The target is the protein component of ribonuclease P from Gammaproteobacteria, part of the enzyme that trims the 5′ ends of precursor tRNAs. Its binding site combines a largely hydrophobic surface, formed by a helix and neighbouring strands, with a lysine-rich loop.

Target sequence: MCQSSFSKRKRLITPSQYSRVFGEPVKFYQPGFMVLCRKNTENTPRLGLAISKKKLRLAVDRNRIKRLARESFRTQLHGNSVDIVLLARNPIINMDNTQILKQLNWLWRKINQQEW

Starting nanobody sequence: QVQLQESGGGLVQAGGSLRLSCAASGNFDIPDNMGWYRQAPGKERELVASITRGGSTNYADSVKGRFTISRDNAKNTVYLQMNSLKPEDTAVYYCAATNTDNPYLLLYYPGGIDYWGQGTQVTVSS

Here is the predicted structure of the unmutated complex.
Amino acid sequence: MCQSSFSKRKRLITPSQYSRVFGEPVKFYQPGFMVLCRKNTENTPRLGLAISKKKLRLAVDRNRIKRLARESFRTQLHGNSVDIVLLARNPIINMDNTQILKQLNWLWRKINQQEW
Amino acid sequence: QVQLQESGGGLVQAGGSLRLSCAASGNFDIPDNMGWYRQAPGKERELVASITRGGSTNYADSVKGRFTISRDNAKNTVYLQMNSLKPEDTAVYYCAATNTDNPYLLLYYPGGIDYWGQGTQVTVSS
């Protein structure tokens, strides 16, 4: 289904998109993640990723986290007009997929509950 | 860990020039993004210039045309050539670096910057 795909329209791409979120974010936290969020006018949620090599040194681990983030975002967020930047935090290094998805799904749920 | 060491600050007359250097050392690869922030007394730290590993640059409007950022990846060093200096350029200049494939974090979110130098004072007299 097109609404479940991680299309170009559901990504943060441009400098101005990132600058806007970073300038005045609403923040949500989990042990392994932080999200910076800001209302948009696009009638779709959009996701950007900023995964530091300091938090995750191995590329395979960074790619795993990015895949889990994109997949859970696609399936859990549909109707909200919100831009989201996802950052990794230090405790993520030794988390398995179940722990990661639990935290990501909690964050998406908080975003869905927020008045935008 | 990565350590950042600035050098090249000092006192200079208005209209003069200075060249700042920041050497990165440690156990990590060359930082993906490096740059300079500055902080004047009583003001918030603000972006001056940034440069990616590939050489793409960004400048604050207040320094465009006067300052030039460059890097030497072989030496893990970033440089800031400061020309036509003004008293309002007086500040502590901080080297900054991040290791992320998202270059906008260093530009727009200093709270997410991985590494900071100790700072070097630049004073521009009238």

Numbering is sequential along each chain and follows no antibody scheme. In the starting design, the binder's CDR3 loop makes most of the interface, reaching from target Y18, F22 and L87 to the basic K53, K54 and K66. All structures, and all verdicts on whether a swap strengthens, weakens or maintains binding, are computed rather than measured. Each design is made from and compared with the current lead, initially the starting nanobody.

## Design 1: D32N+L105G

Binder D32, in CDR1, forms a salt bridge with target K53, while L105 in CDR3 only brushes target F22, A50 and L87. With both swapped, the modelled interface deteriorates. No reliable pose emerges, so the new contacts are unknown. Losing the charge pair could be responsible, as could the flexibility that glycine adds to the loop.

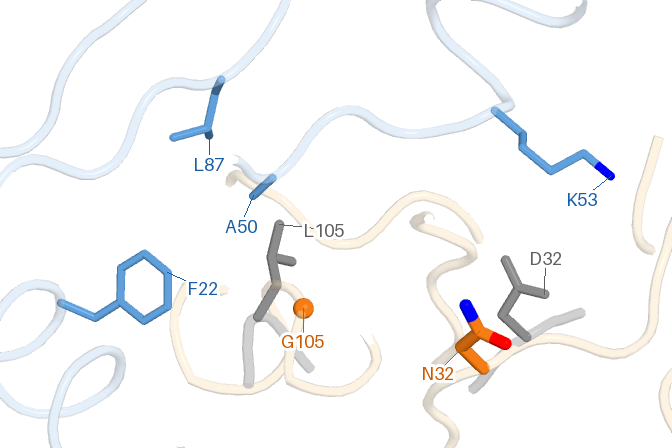
L105G and D32N are shown near target F22, A50, K53 and L87, with old side chains gray, new ones orange and target residues blue. Here and below, any dashes link polar atoms that lie close in one sampled model; the discussion ignores those that don't recur across predictions.

## Design 2: Y104D+D114E

In CDR3, Y104 rests against target T14, P15 and Y18, and D114 hydrogen-bonds to target S52 while lying against K54. The predicted effect is strongly negative, and the binder cannot be placed with confidence. Aspartate probably makes a poor substitute for a ring on this uncharged patch, and the longer glutamate may misalign the hydrogen bond.

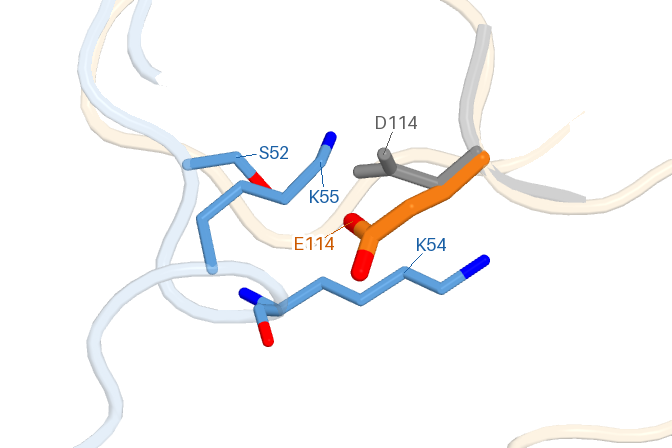
D114E is overlaid on the earlier pose beside target S52, K54 and K55.

## Design 3: R53I+T100D

Binder R53, in CDR2, sits near the similarly charged target K53, and T100 in CDR3 grazes target A50, I51 and S52. This design is far less likely to bind, by the model, and has no dependable pose. Any relief of repulsion seems to be outweighed, perhaps because aspartate fits poorly where threonine meets the target loop.

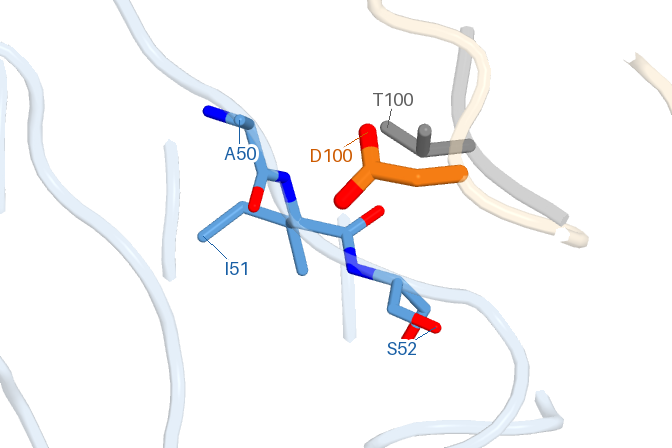
T100D is overlaid on the earlier pose beside target A50, I51 and S52.

## Design 4: T100Q+Y108F

Binder T100 lightly contacts target A50 to S52, while Y108 in CDR3 covers target P15, S19 and F22. The pair is predicted to be very damaging, leaving the complex ill defined. Glutamine may be too long for its place, but this design alone cannot separate that effect from the loss of the tyrosine hydroxyl.

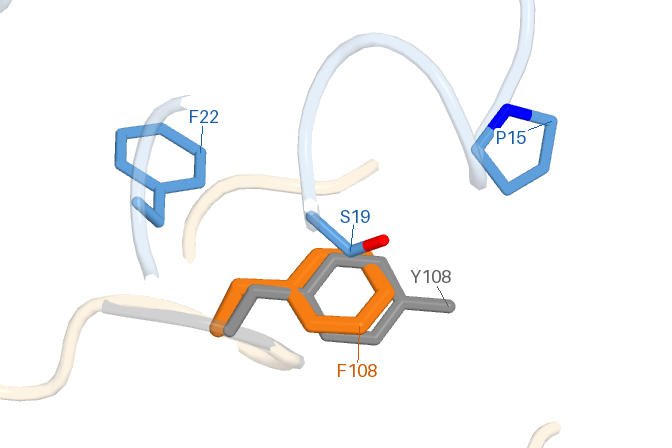
Y108F is shown with target P15, S19 and F22.

## Design 5: N102W+Y109M

In CDR3, N102 nestles against target Y18 and A50, hydrogen-bonding to Y18 and the backbone of L49. Binder Y109 lies on the hydrophobic target residues F22, L36 and L87. The modelled interface deteriorates sharply, and no trustworthy pose remains. Bulky tryptophan is unlikely to reproduce the amide's hydrogen bonds, and flexible methionine may cover the patch less well than a ring.

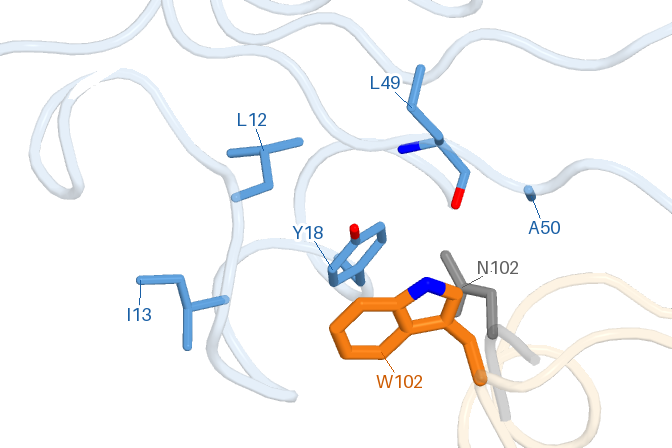
N102W is overlaid on the earlier pose near target Y18, L49 and A50.

## Design 6: Y104R+L105V

Binder Y104 leans on target T14, P15 and Y18, and its neighbour L105 skims target F22, A50 and L87. By the model, binding becomes much less likely. The new contacts are uncertain, but arginine plausibly suffers from replacing an aromatic ring with a flexible positive side chain beside an already basic target.

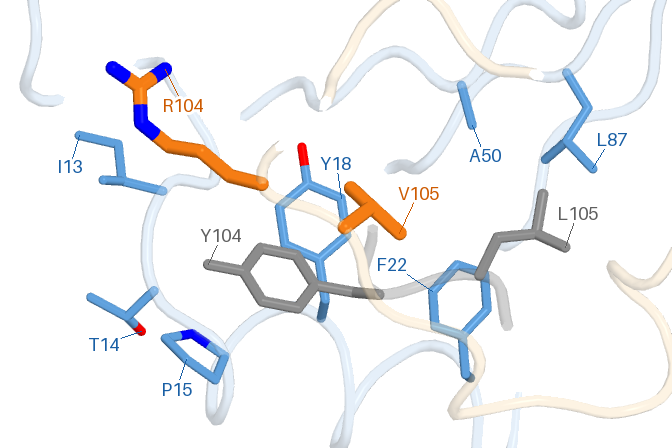
Y104R and L105V are overlaid on the earlier pose near target P15, Y18, F22 and A50.

## Design 7: N99Q+Y108F

N99 in CDR3 lies against target K53, and their backbones share a hydrogen bond. Binder Y108 contacts target P15, S19 and F22. The modelled interface improves, and this design becomes the current lead.

Q99 retains the contacts of asparagine, while F108 keeps those of tyrosine and adds target Y18. Without its hydroxyl, the ring may settle more closely on the helix, although either swap could supply the gain. The result also makes T100Q the likelier cause of the loss in design 4.

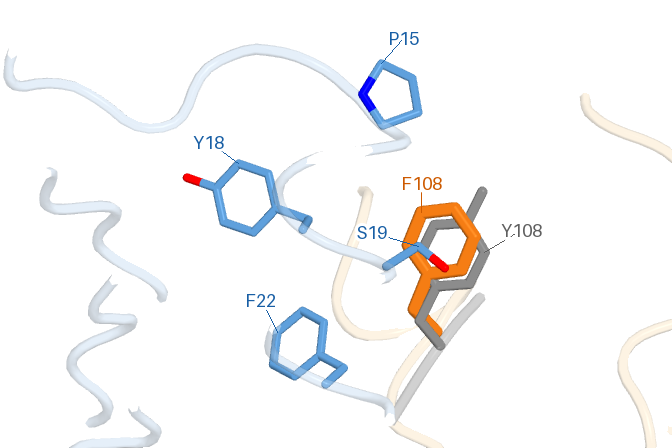
Y108F is shown with target P15, Y18, S19 and F22.

## Design 8: T100I+Y104F

Binder T100 just reaches target A50, I51 and S52, and binder Y104 sits on target T14, P15 and Y18. The predicted effect is markedly negative.

I100 presses against target A50 and S52, F104 adds target I13, and binder L105 meets target Y18. However, binder N102 loses target A50, and binder F108 loses target P15 and Y18. The added contacts seem to come at the expense of more useful ones, perhaps because isoleucine shifts the loop.

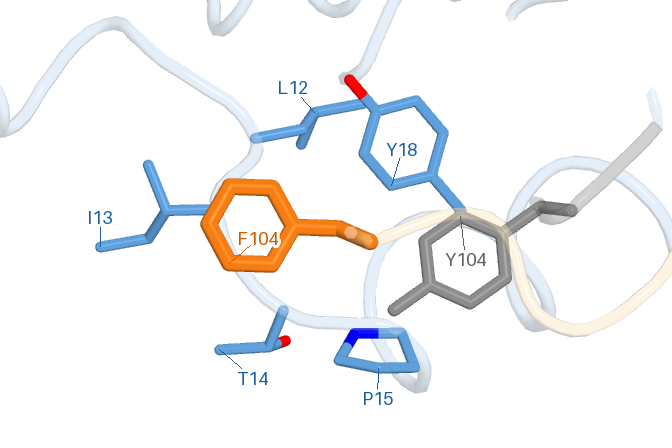
Y104F is shown near target I13, T14, P15 and Y18, with the old binder overlaid on the new pose.

## Design 9: R53Y+Y115E

Binder R53 holds a positive charge near target K53, and Y115 in CDR3 rests along target K54. The swaps are predicted to be tolerated, with no clear gain, and are not carried forward. Y53 makes no lasting target contact, while E115 forms a salt bridge with target K54. The better charge match may merely offset the lost ring packing.

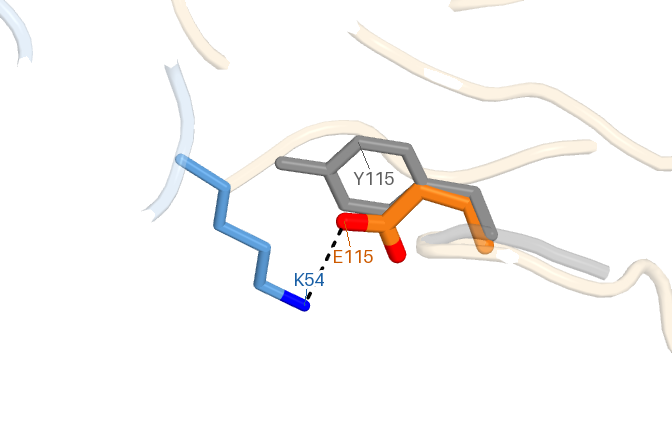
Y115E is shown with target K54.

## Design 10: L105F+D114V

Binder L105 has marginal contact with target F22, A50 and L87. In the current lead, D114 hydrogen-bonds to target S52 and engages target K54 through packing and a backbone hydrogen bond. The modelled interface deteriorates greatly, with no credible pose. Valine lacks aspartate's charge and hydrogen-bonding side chain, and phenylalanine may crowd its surroundings, so either could be responsible.

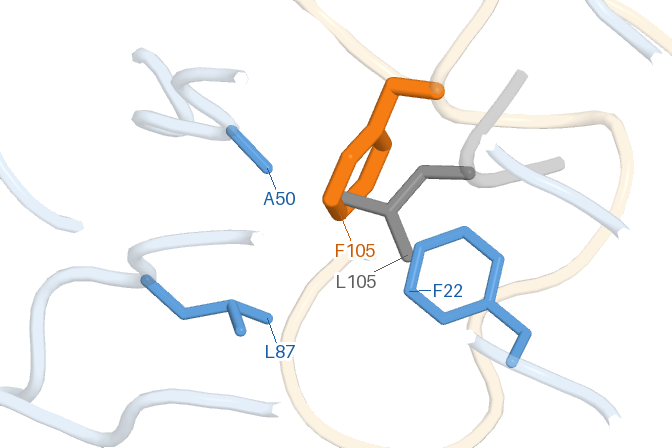
L105F is shown with target F22, A50 and L87.

## Design 11: D29G+Y109M

D29 in CDR1 only grazes target K53, whereas binder Y109 covers target F22, L36 and L87. This combination is predicted to be highly damaging, and the binder's placement is uncertain. Y109M again accompanies a large loss, suggesting that this patch prefers a broad ring, though a glycine-loosened CDR1 could contribute.

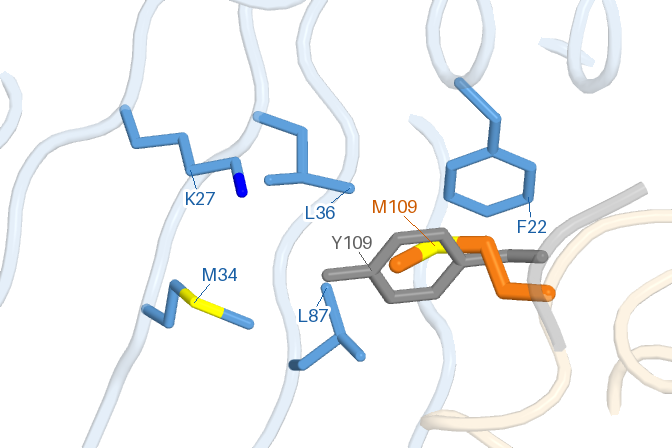
Y109M is shown with target F22, K27, M34, L36 and L87.

## Design 12: D29T+Y104H

Binder D29 lies at the fringe of target K53, and binder Y104 meets target T14, P15 and Y18. The design is much less likely to bind, by the model, and its contacts cannot be assigned. Taken with the aspartate and arginine variants, this suggests that position 104 needs a more hydrophobic ring than histidine offers, although D29T may share the blame.

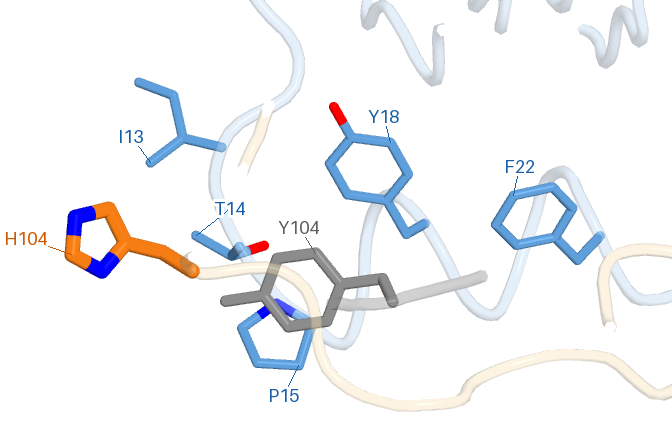
Y104H is overlaid on the earlier pose near target T14, P15 and Y18.

## Design 13: F108V+D114E

Binder F108 spans target P15, Y18, S19 and F22, while binder D114 holds target S52 and K54. The predicted effect is heavily negative, and no reliable pose is found. Valine is probably too small to span the helix face. The repeated loss with D114E also hints that keeping the charge is not enough if the reach changes.

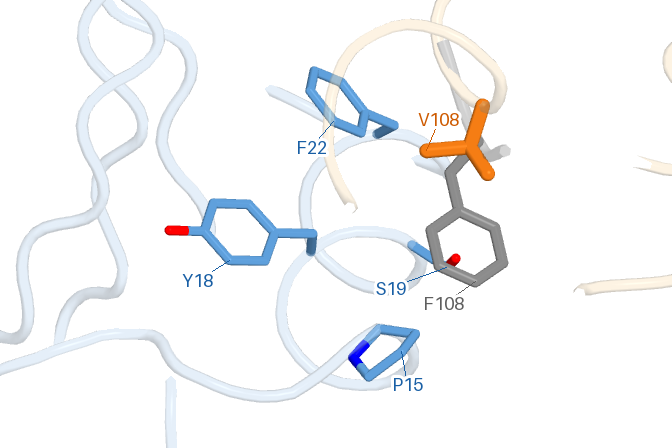
F108V is shown with target P15, Y18, S19 and F22.

## Design 14: D29P+L105V

Both binder residues make only glancing contacts, D29 with target K53 and L105 with target F22, A50 and L87. The pair is predicted to be advantageous and joins N99Q+Y108F in the current lead.

P29 has no persistent target contact, and V105 merely brushes target F22 and A50, so contacts do not explain the gain. Proline and the β-branched valine both restrict the backbone and might steady their loops. In hindsight, Y104R is the likelier source of the loss in design 6.

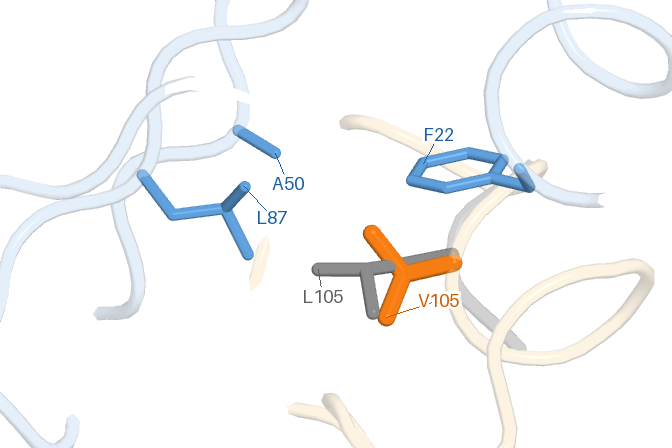
L105V is shown with target F22, A50 and L87.

## Design 15: T100I+D114G

Binder T100 skirts target A50, I51 and S52, and binder D114 hydrogen-bonds with target S52 and K54. The modelled interface deteriorates substantially.

I100 again presses on target A50 and S52, while G114 keeps no stable contact. Binder D32 gains packing against target K53, but binder Q99 loses its own, and binder Y109 parts from target L87. Both the missing aspartate and a loop displaced by isoleucine are plausible causes.

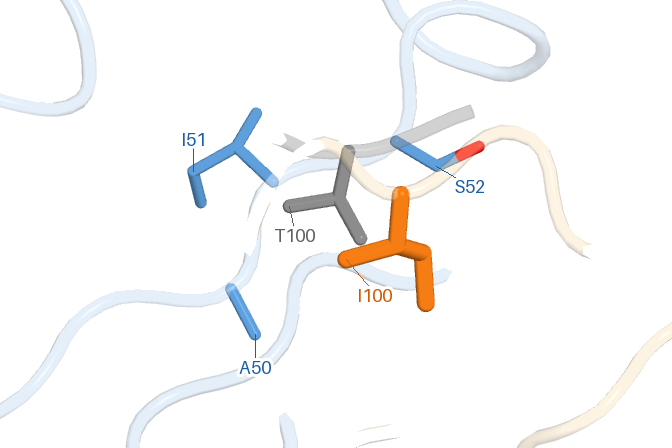
T100I is shown with target A50, I51 and S52.

## Design 16: D101N+Y104F

D101 in CDR3 forms a salt bridge with target K66, and binder Y104 now rests on target P15 and Y18. The predicted effect is neutral, so the current lead stays. N101 scarcely reaches target K66, while F104 contacts target T14, P15 and Y18. Unless the swaps offset each other, neither the salt bridge nor the hydroxyl seems essential, which points to T100I as the problem in design 8.

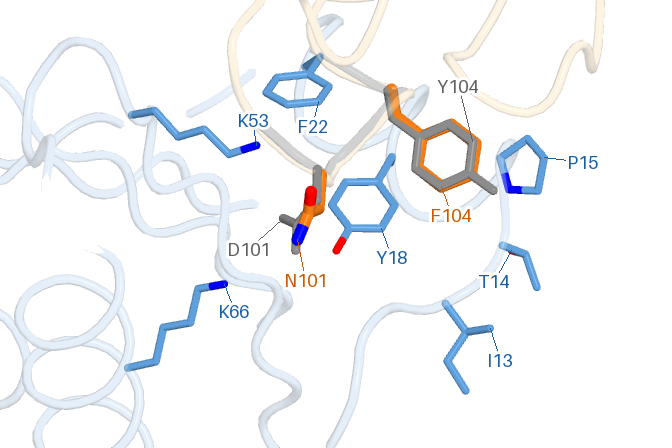
Y104F and D101N are shown near target T14, P15, Y18 and K66.

## Design 17: D32Y+F108W

Binder D32 pairs its charge with target K53, and binder F108 lies across target P15, Y18, S19 and F22. The swaps are predicted to be severely damaging, and the model settles on no clear pose. Tyrosine cannot keep the salt bridge, and tryptophan may be too large for this helix face.

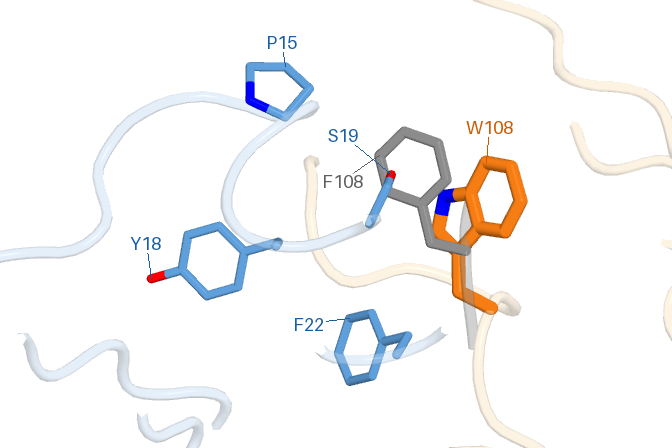
F108W is shown with target P15, Y18, S19 and F22.

## The resulting nanobody

Design 14 is the best overall, carrying D29P+N99Q+L105V+Y108F. Its interface is modelled with confidence, and it is predicted to be far more likely to bind than the starting nanobody.

Final sequence: QVQLQESGGGLVQAGGSLRLSCAASGNFPIPDNMGWYRQAPGKERELVASITRGGSTNYADSVKGRFTISRDNAKNTVYLQMNSLKPEDTAVYYCAATQTDNPYVLLFYPGGIDYWGQGTQVTVSS

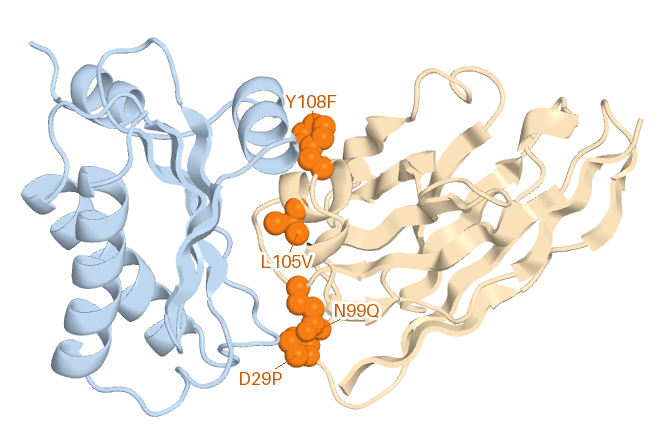
The whole final complex is shown with the target pale blue, the binder pale orange and side chains that differ from the start as orange spheres.

## What the target wants from a binder

Because every swap comes paired with another, preferences at single positions remain inferences. On the hydrophobic surface, the predictions favor aromatic binder residues: tyrosine or phenylalanine at 104 against target P15 and Y18, phenylalanine at 108 along the helix, and tyrosine at 109 over target F22, L36 and L87.

They also favor keeping the binder's short polar anchors, with N102 at target Y18 and L49, D114 at target S52 and K54, and D32 opposite target K53, whose backbone pairs with binder Q99. Other charge pairs appear less decisive, since designs that add one at binder position 115 or remove one at 101 fare about the same. At the binder's margins, P29 and V105 are favored together.

The predictions argue against replacing the rings at 104, 108 and 109 with charged, more polar or aliphatic side chains, enlarging F108 to tryptophan, or lengthening or removing the anchors. They also favor leaving binder T100 alone: despite its light contact, every design with aspartate, glutamine or isoleucine there is modelled as far less likely to bind.